# Designing a minibinder against a Methanospirillum stamsii nucleotidyltransferase domain

The target is a nucleotidyltransferase domain-containing protein from Methanospirillum stamsii.

Target sequence: MNAINSFVQEITQKYPDKINNVIIYGSVARGEDTRESDVDLLITGKLDDWRFERELINIAFDIGLENGVYLSVKYLPQDRFAKAGSFSFFRTVSEEGVFVVSK

Starting binder: MSEIEKLAKELVEEGLKNPLVEKMEIRVGKEKNGIYQIPIVLKKKKGLSEEQIIEFELIKDLIQDQKKTAKNEEEAIEVLKELLELVKELN

Predicted starting complex, target first:
């Protein structure tokens, strides 16, 4: 939890108004996680820019290395996330995910 | 260059063969406890159709859903080899 909170704090501070959602999904969201489980995070935001996604992944990687947990980040522009509600993966994330940030 | 670096480079070269991929970047890092982490970033090509963007996103999700941690160097090599096989199959 400390790694997730550190990550969320850093990205929202560094990119004010560019983050829409931060959603925990996968085994952690289902309560099926083990001590060795990755933390699966979906981030949605305003930019459709691979450099933004790269930066989010790099921040998560650096924090994860320091905290001994893999923060597995996926990024999706908010407008595509809003349209993706019918796809099985994105529907599962929307229904089962734990929203840590919601714009 | 180390076996991990060699495999990571080979994986990027294979990823760039995919017609939907413009760039692939891989980082390999080691936690204090010796566990490796191997995040991967992909950039889609410009000018893709809506269906090609969906296909790219599915390929990206498949790659990003693979195991990205390893408890030692030998396992990290196996993770990279498995990723390489996946990327070859996706091409």
């Amino acid at each position: 939890m400390n790694a997730i909170n550190s990550f969320v704090q850093e990205i929202t501070q560094k990119y004010p108004d560019k983050i829409n959602n931060v959603i925990i999904y996968g085994s952690v969201a289902r309560g099926e996680d083990t001590r060795e489980s990755d933390v699966d995070l979906l981030i949605t935001g305003k930019l459709d820019d691979w450099r933004f996604e790269r930066e989010l992944i790099n921040i998560a990687f650096d924090i994860g290395l320091e905290n001994g947990v893999y923060l597995s980040v996926k990024y999706l522009p908010q407008d595509r996330f809003a349209k993706a509600g019918s796809f099985s993966f994105f529907r599962t994330v929307s229904e089962e995910g734990v929203f840590v940030v919601s714009k | 260059m180390s076996e991990i670096e060699k495999l990571a480079k080979e994986l990027v070269e294979e990823g760039l063969k995919n017609p939907l991929v413009e760039k692939m970047e891989i980082r390999v890092g080691k936690e204090k406890n010796g566990i490796y982490q191997i995040p991967i970033v992909l950039k889609k090509k410009k000018g893709l159709s809506e269906e090609q963007i969906i296909e790219f996103e599915l390929i990206k999700d498949l790659i990003q859903d693979q195991k990205k941690t390893a408890k030692n160097e030998e396992e990290a090599i196996e993770v990279l080899k498995e990723l390489l096989e996946l990327v070859k199959e996706l091409n």

All structures and outcomes here are model predictions, and none has been checked by experiment.

## The strands and the second helix

The first candidate changes binder Lys43 to Glu. This lysine sits on the second strand and rests against target Trp50. The variant will presumably bind far more weakly than the starting design, and the model finds no reliable placement for it. Lysine can lay its long chain and positive tip over an aromatic ring, so a shorter, negative side chain is probably a poor substitute. The start remains the working design.

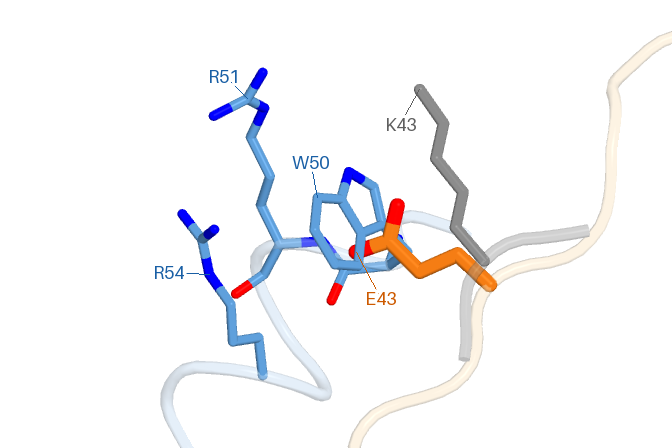
Binder Lys43 to Glu, overlaid on the earlier pose near target Trp50, Arg51 and Arg54, with the old side chain gray, the new one orange and target residues blue. Here and below, any dashes link polar atoms that lie close in one sampled model; the text goes by what most predictions agree on, which may be fewer bonds.

Next, binder Leu58, a second-helix residue with no consistent target contact, becomes Glu. What follows is a predicted gain in binding. The glutamate has no steady partner either. Elsewhere, binder Gln64 gains a hydrogen bond to target Glu53, while binder Lys44 loses both its salt bridge to target Asp48 and its unfavorable closeness to target Arg80. The benefit may be indirect, through how the helix settles. Glu58 joins the working design.

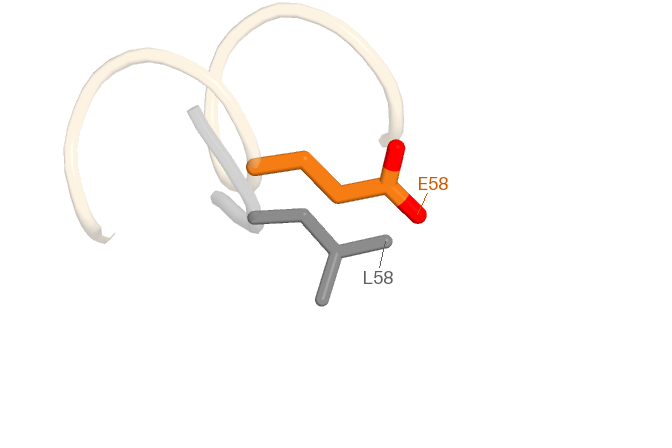
Binder Leu58 to Glu, with no target residue near enough to draw.

## The first strand, near target Leu65

Binder Glu31, which lies against target Leu65 and Gly68, is changed to Arg. The model estimates that this diminishes binding. Arginine keeps those contacts, reaches target Val69 and hydrogen-bonds to the Gly68 backbone. However, binder Gln37 loses its contact with target Leu65 and its hydrogen bond to the Val69 backbone. The longer side chain may crowd this corner, and the edit is dropped.

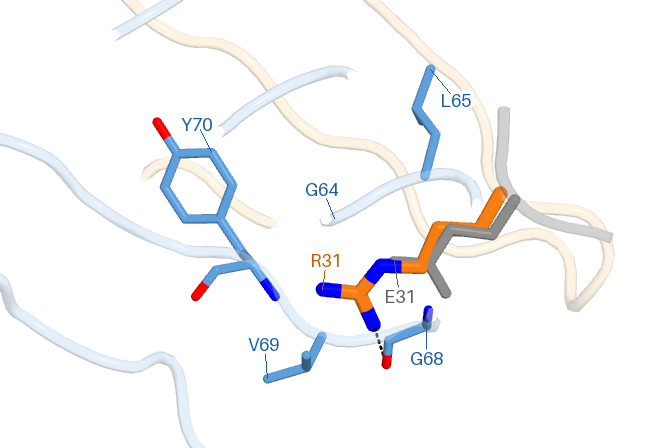
Binder Glu31 to Arg, beside target Leu65, Gly68 and Val69.

One position back, binder Lys30 only grazes target Leu65, and the edit is Lys30 to Val. This variant is predicted to bind no differently from the working design. Valine is just as marginal a contact, so the position probably contributes little. Lys30 stays.

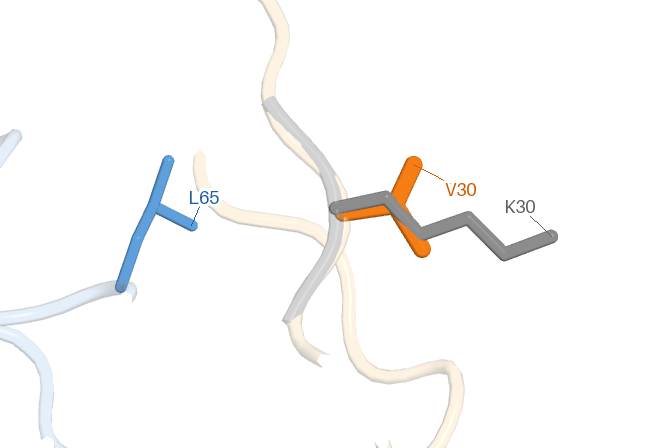
Binder Lys30 to Val, near target Leu65.

Another candidate takes binder Glu31, with its contacts to target Leu65 and Gly68, to Phe. Per the model, this probably lowers affinity. The ring spreads over target Gly64, Leu65, Gly68, Val69 and Tyr70, but binder Gln37 gives up the same contacts as before, and binder Lys68 leaves target Tyr70. As with arginine, a bulky residue seems to gain its contacts at its neighbors' expense. Glu31 is kept.

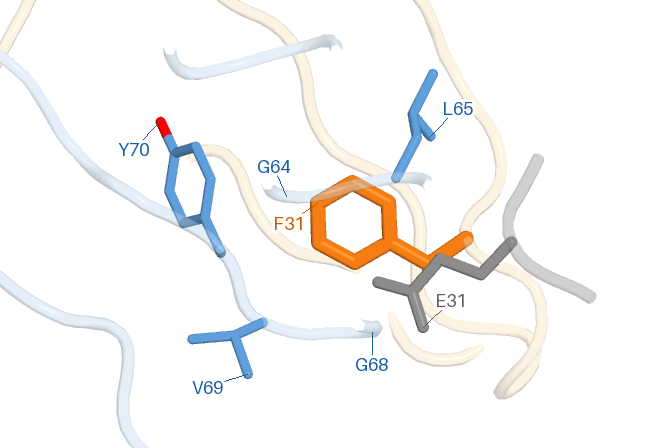
Binder Glu31 to Phe, with target Gly64, Leu65, Gly68, Val69 and Tyr70.

## Around target Trp50

On the first strand, binder Lys23 leans on target Trp50, and here it becomes Tyr. In the prediction, the variant seems to bind less strongly than the working design. Tyrosine still touches the tryptophan, but binder Glu25 no longer does, and the hydrogen bond from binder Gln64 to target Glu53 disappears. A broad, rigid ring may fit poorly among the side chains sharing Trp50. The edit is set aside.

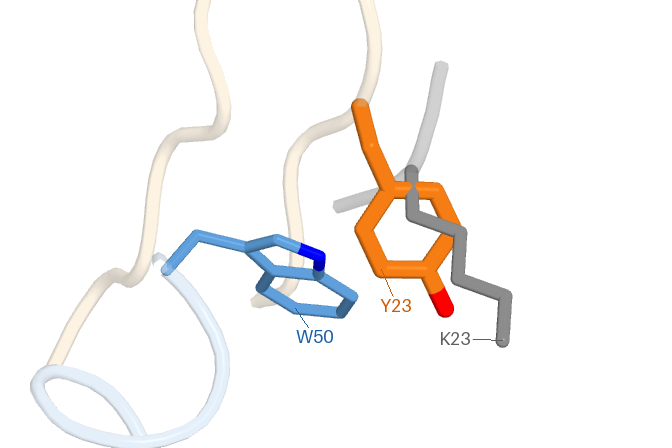
Binder Lys23 to Tyr, against target Trp50.

The same contact with target Trp50 is then tested by binder Lys23 to Leu. Predicted binding is on par with the working design. Leucine keeps the contact, binder Gln64 picks up target Lys74, and binder Lys44 moves back near the like charge of target Arg80. An aliphatic chain appears sufficient at position 23, with no need for the charge. With nothing gained overall, Lys23 stays.

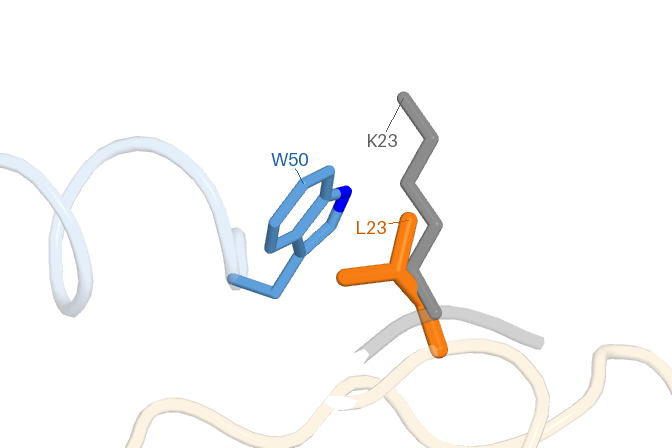
Binder Lys23 to Leu, against target Trp50.

Binder Lys43, also resting on target Trp50, is changed to Ile. The modelled result is impaired binding. Isoleucine reaches the ring, but binder Glu25 and Val41 both lose it. Binder Lys23 also ends up near the like charge of target Arg54, and binder Gln64 loses its bond to target Glu53. Since both an acid and a branched hydrophobe fall short, lysine's reach, its charge or both probably matter here, and it is retained.

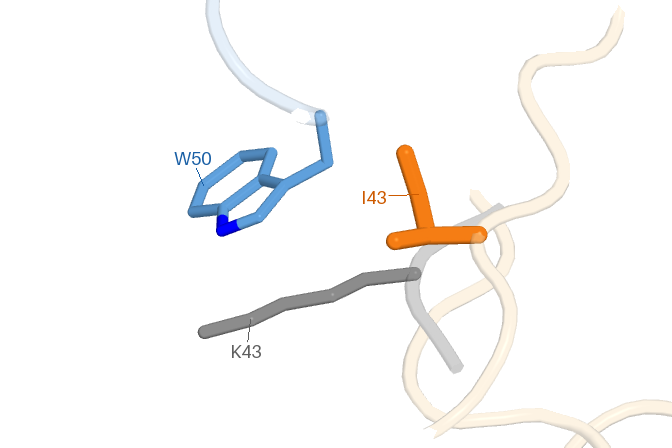
Binder Lys43 to Ile, against target Trp50.

## Target Lys74 and the faces to either side

In the second helix, binder Asp61 now only brushes target Lys74, and the edit is Asp61 to Phe. The model estimates that this boosts binding. The ring settles against target Lys74, Leu76, Phe89 and Phe90. Binder Ile53 gains contact with target Arg80, and binder Lys44 regains its salt bridge to target Asp48, though it again sits close to Arg80. The bond from binder Gln64 to target Glu53 is lost.

The likely reason for the gain is that an underused acid gives way to a ring that buries a hydrophobic patch, including the carbon chain of target Lys74. Binder Phe61 is carried forward alongside Glu58.

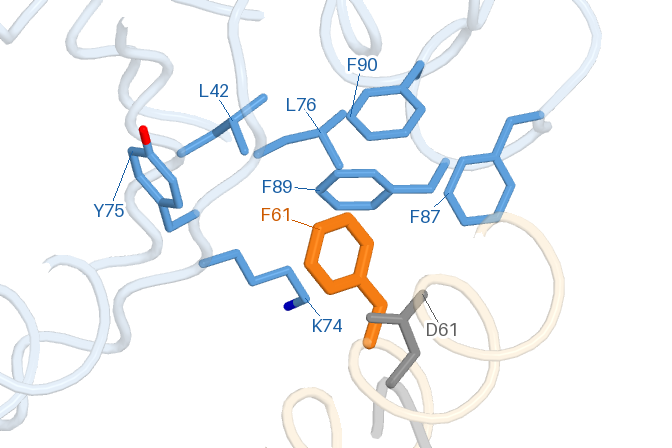
Binder Asp61 to Phe, among target Lys74, Leu76, Phe87, Phe89 and Phe90.

Back on the first strand, binder Gly29 has only faint contact with the target's own Phe61 and Leu65. Changing it to Met gives a predicted weaker binder than the working design. Methionine does reach target Phe61, and binder Glu57 and Gln64 gain target Phe87 and Glu53, respectively. But binder Arg27 loses its salt bridge to target Asp62, binder Glu31 leaves target Gly68, and binder Gln37 leaves target Leu65. A side chain here may prop the strand away from the target helix, so Gly29 stays.

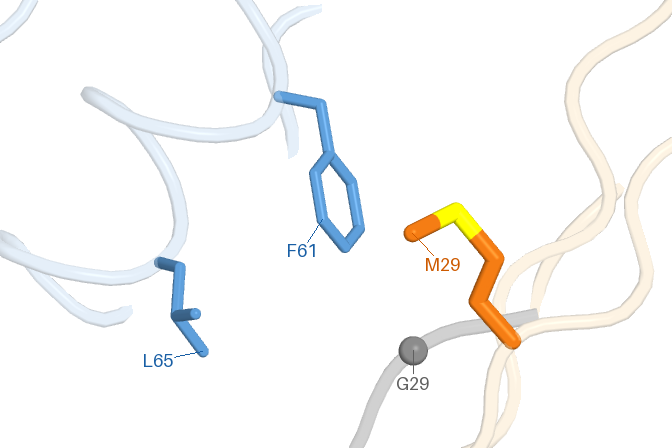
Binder Gly29 to Met, facing target Phe61 and Leu65.

Binder Glu57, in the second helix, touches target Leu76 and forms a salt bridge with target Arg80. The edit is Glu57 to Asp, which per the model probably does not alter affinity. Aspartate keeps both interactions, suggesting that an acid of either length can serve Arg80. The working design keeps Glu57.

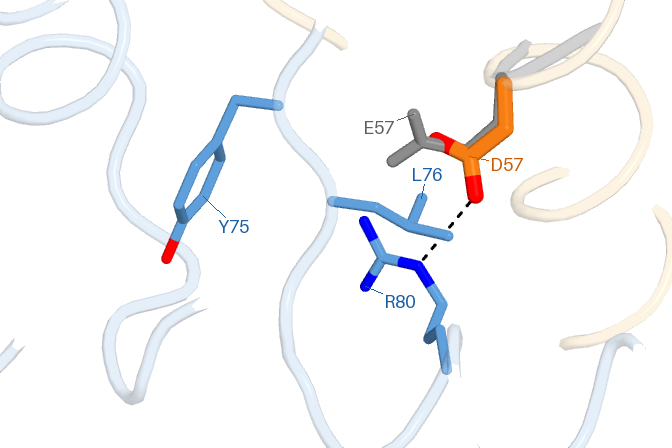
Binder Glu57 to Asp, with target Tyr75, Leu76 and Arg80.

## The strands along the target helix

Binder Glu31, still against target Leu65 and Gly68, is now trimmed to Ala. The variant seems, in the model, to bind about as strongly as the working design. Alanine keeps only Leu65, but binder Lys32 makes a backbone hydrogen bond with that residue, and binder Asn33 touches target Gly68 and bonds to its backbone. These neighbors may make up for the lost contact. The edit is not adopted.

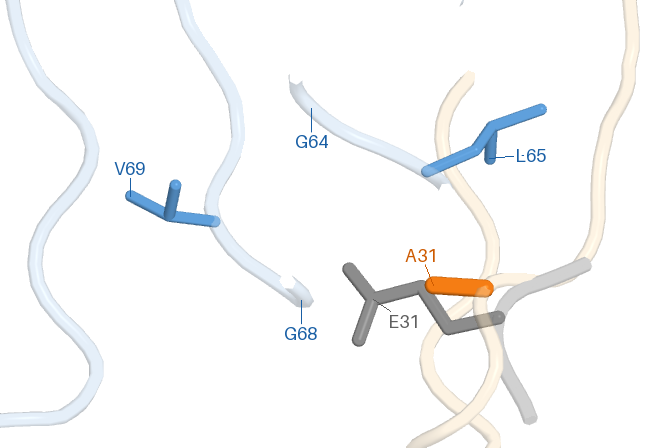
Binder Glu31 to Ala, near target Gly64, Leu65, Gly68 and Val69.

The next edit at this contact with target Leu65 and Gly68 is binder Glu31 to Gln. Binding is expected to match the working design. Glutamine keeps only Gly68. Binder Gln37 trades its hydrogen bond to the target Val69 backbone for one to the target Phe61 backbone and touches Gly64, while binder Pro39 reaches target Ile57. Taken together, the edits at position 31 suggest that avoiding bulk matters more than keeping the negative charge. Glu31 remains.

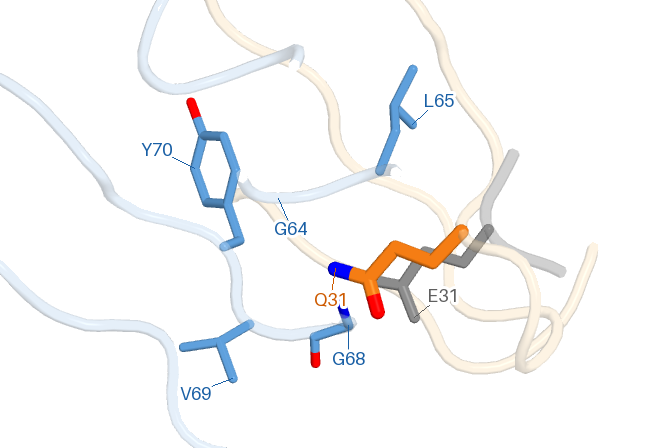
Binder Glu31 to Gln, beside target Leu65, Gly68, Val69 and Tyr70.

On the second strand, binder Leu42 scarcely meets target Trp50, and it is changed to Phe. No net effect on binding is predicted. The ring comes no nearer to making a real contact, probably because strand side chains alternate and this one faces away from the side used by binder Val41 and Lys43. Leu42 is kept.

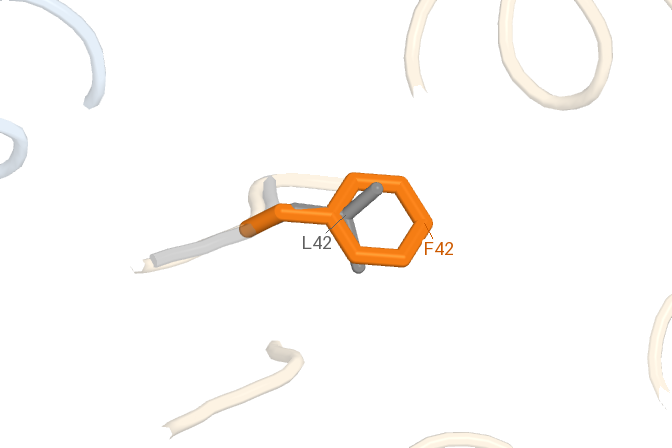
Binder Leu42 to Phe, with no target residue within drawing range.

Binder Gln37 lies against target Phe61, Leu65 and Tyr70 and hydrogen-bonds to the Val69 backbone. The model estimates that changing Gln37 to Phe leaves binding unchanged. Of those partners, the ring keeps only target Phe61. Aromatic packing might offset the losses, though the contacts alone do not explain the tie. It also cautions against blaming the Arg and Phe results at binder position 31 solely on lost Gln37 contacts. Gln37 stays.

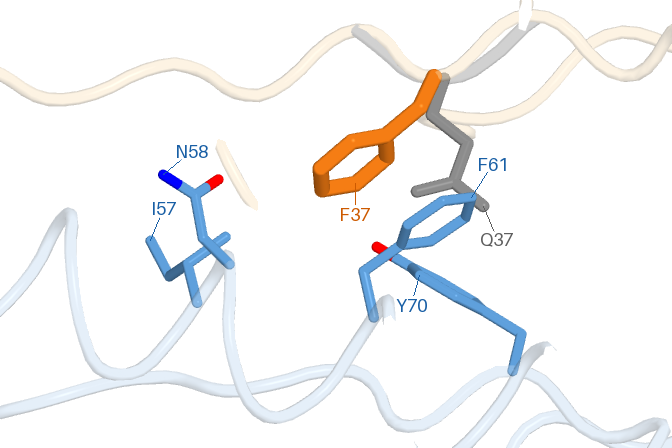
Binder Gln37 to Phe, with the old binder overlaid on the new pose near target Ile57, Asn58, Phe61 and Tyr70.

Binder Val28, on the first strand and barely in reach of target Phe61, becomes Leu. The computed binding is no different from that of the working design. Leucine stays equally peripheral, so its extra carbon probably adds nothing to the interface. Val28 is retained.

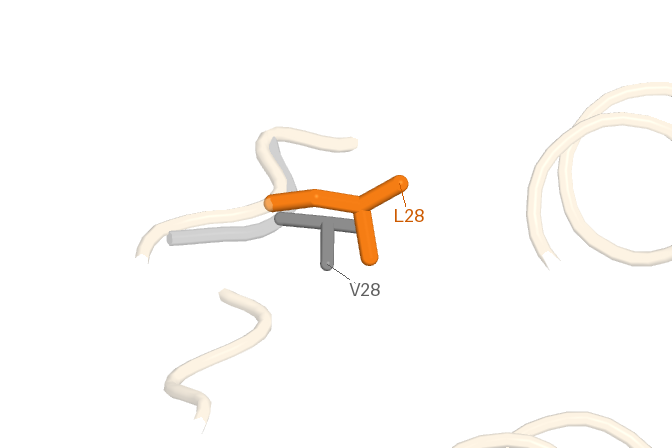
Binder Val28 to Leu, with no target residue close enough to show.

Binder Gly29, with its slight contacts to target Phe61 and Leu65, is changed to Leu. Per the model, affinity probably falls. Leucine and binder Glu31 both touch target Phe61, binder Glu50 pairs with target Lys83, and binder Glu57 meets target Phe87. However, binder Arg27 loses both target Phe61 and its salt bridge to Asp62, and Glu31 loses target Gly68. Methionine broke the same salt bridge, which supports the idea that glycine lets the strand sit close. Gly29 stays.

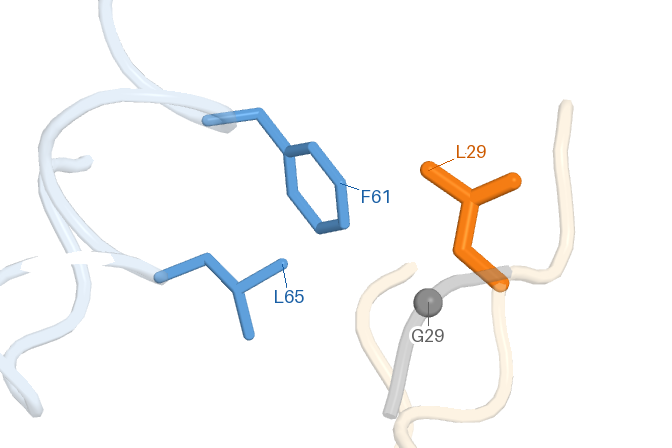
Binder Gly29 to Leu, facing target Phe61 and Leu65.

In the second strand, binder Pro39 rests on target Phe61, and the edit is Pro39 to Ala. The variant is predicted to bind more strongly than the working design. Alanine keeps that contact, binder Gln37 adds a hydrogen bond to the target Gly64 backbone, and the backbone of binder Ile38 bonds to target Tyr70. Proline restricts the backbone and lacks an amide hydrogen, so removing it plausibly lets the strand adopt a better shape. Ala39 is carried forward.

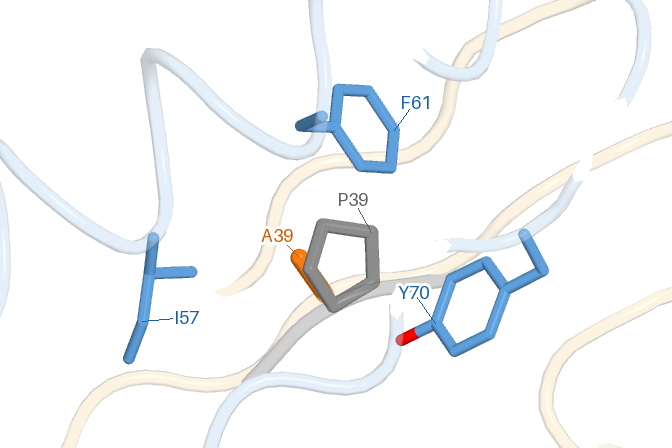
Binder Pro39 to Ala, with target Ile57, Phe61 and Tyr70.

## The interface as a whole

The best design combines Leu58 to Glu, Asp61 to Phe and Pro39 to Ala. It is predicted to bind far better than the start, with a confidently modelled interface.

Final binder: MSEIEKLAKELVEEGLKNPLVEKMEIRVGKEKNGIYQIAIVLKKKKGLSEEQIIEFEEIKFLIQDQKKTAKNEEEAIEVLKELLELVKELN

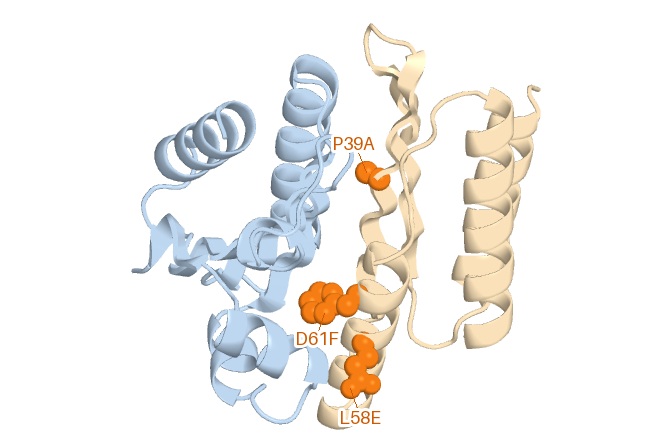
The final complex, with the target pale blue, the binder pale orange and the side chains that differ from the start as orange spheres.

On the binder's second helix, the predictions favor an aromatic residue at position 61 to cover target Lys74, Tyr75, Leu76, Phe89 and Phe90. Charge pairs surround it: an acid of either length at binder position 57 for target Arg80, binder Lys60 for target Glu53, and binder Asp65 for target Lys74. Glu is favored over Leu at binder position 58. It touches target Phe87 in the final model, although it had no steady contact when introduced.

At target Trp50, the predictions favor lysine at binder position 43 and lysine or leucine at 23, with binder Glu25 and Val41 sharing the ring. Along the target helix, binder Glu25 pairs with target Arg54, and binder Arg27 engages target Asn58, Phe61 and Asp62. Small residues suit the binder strands opposite target Phe61, namely glycine at 29 and alanine at 39. Binder positions 28, 30, 37 and 42 tolerate the replacements tried, without predicted benefit.

The predictions argue against Glu or Ile at binder position 43, Tyr at 23, Met or Leu at 29, Arg or Phe at 31, and keeping proline at 39. On this target, added bulk is favored where it covers the open hydrophobic patch by Phe89 and Phe90, and disfavored where it displaces contacts the strands already make.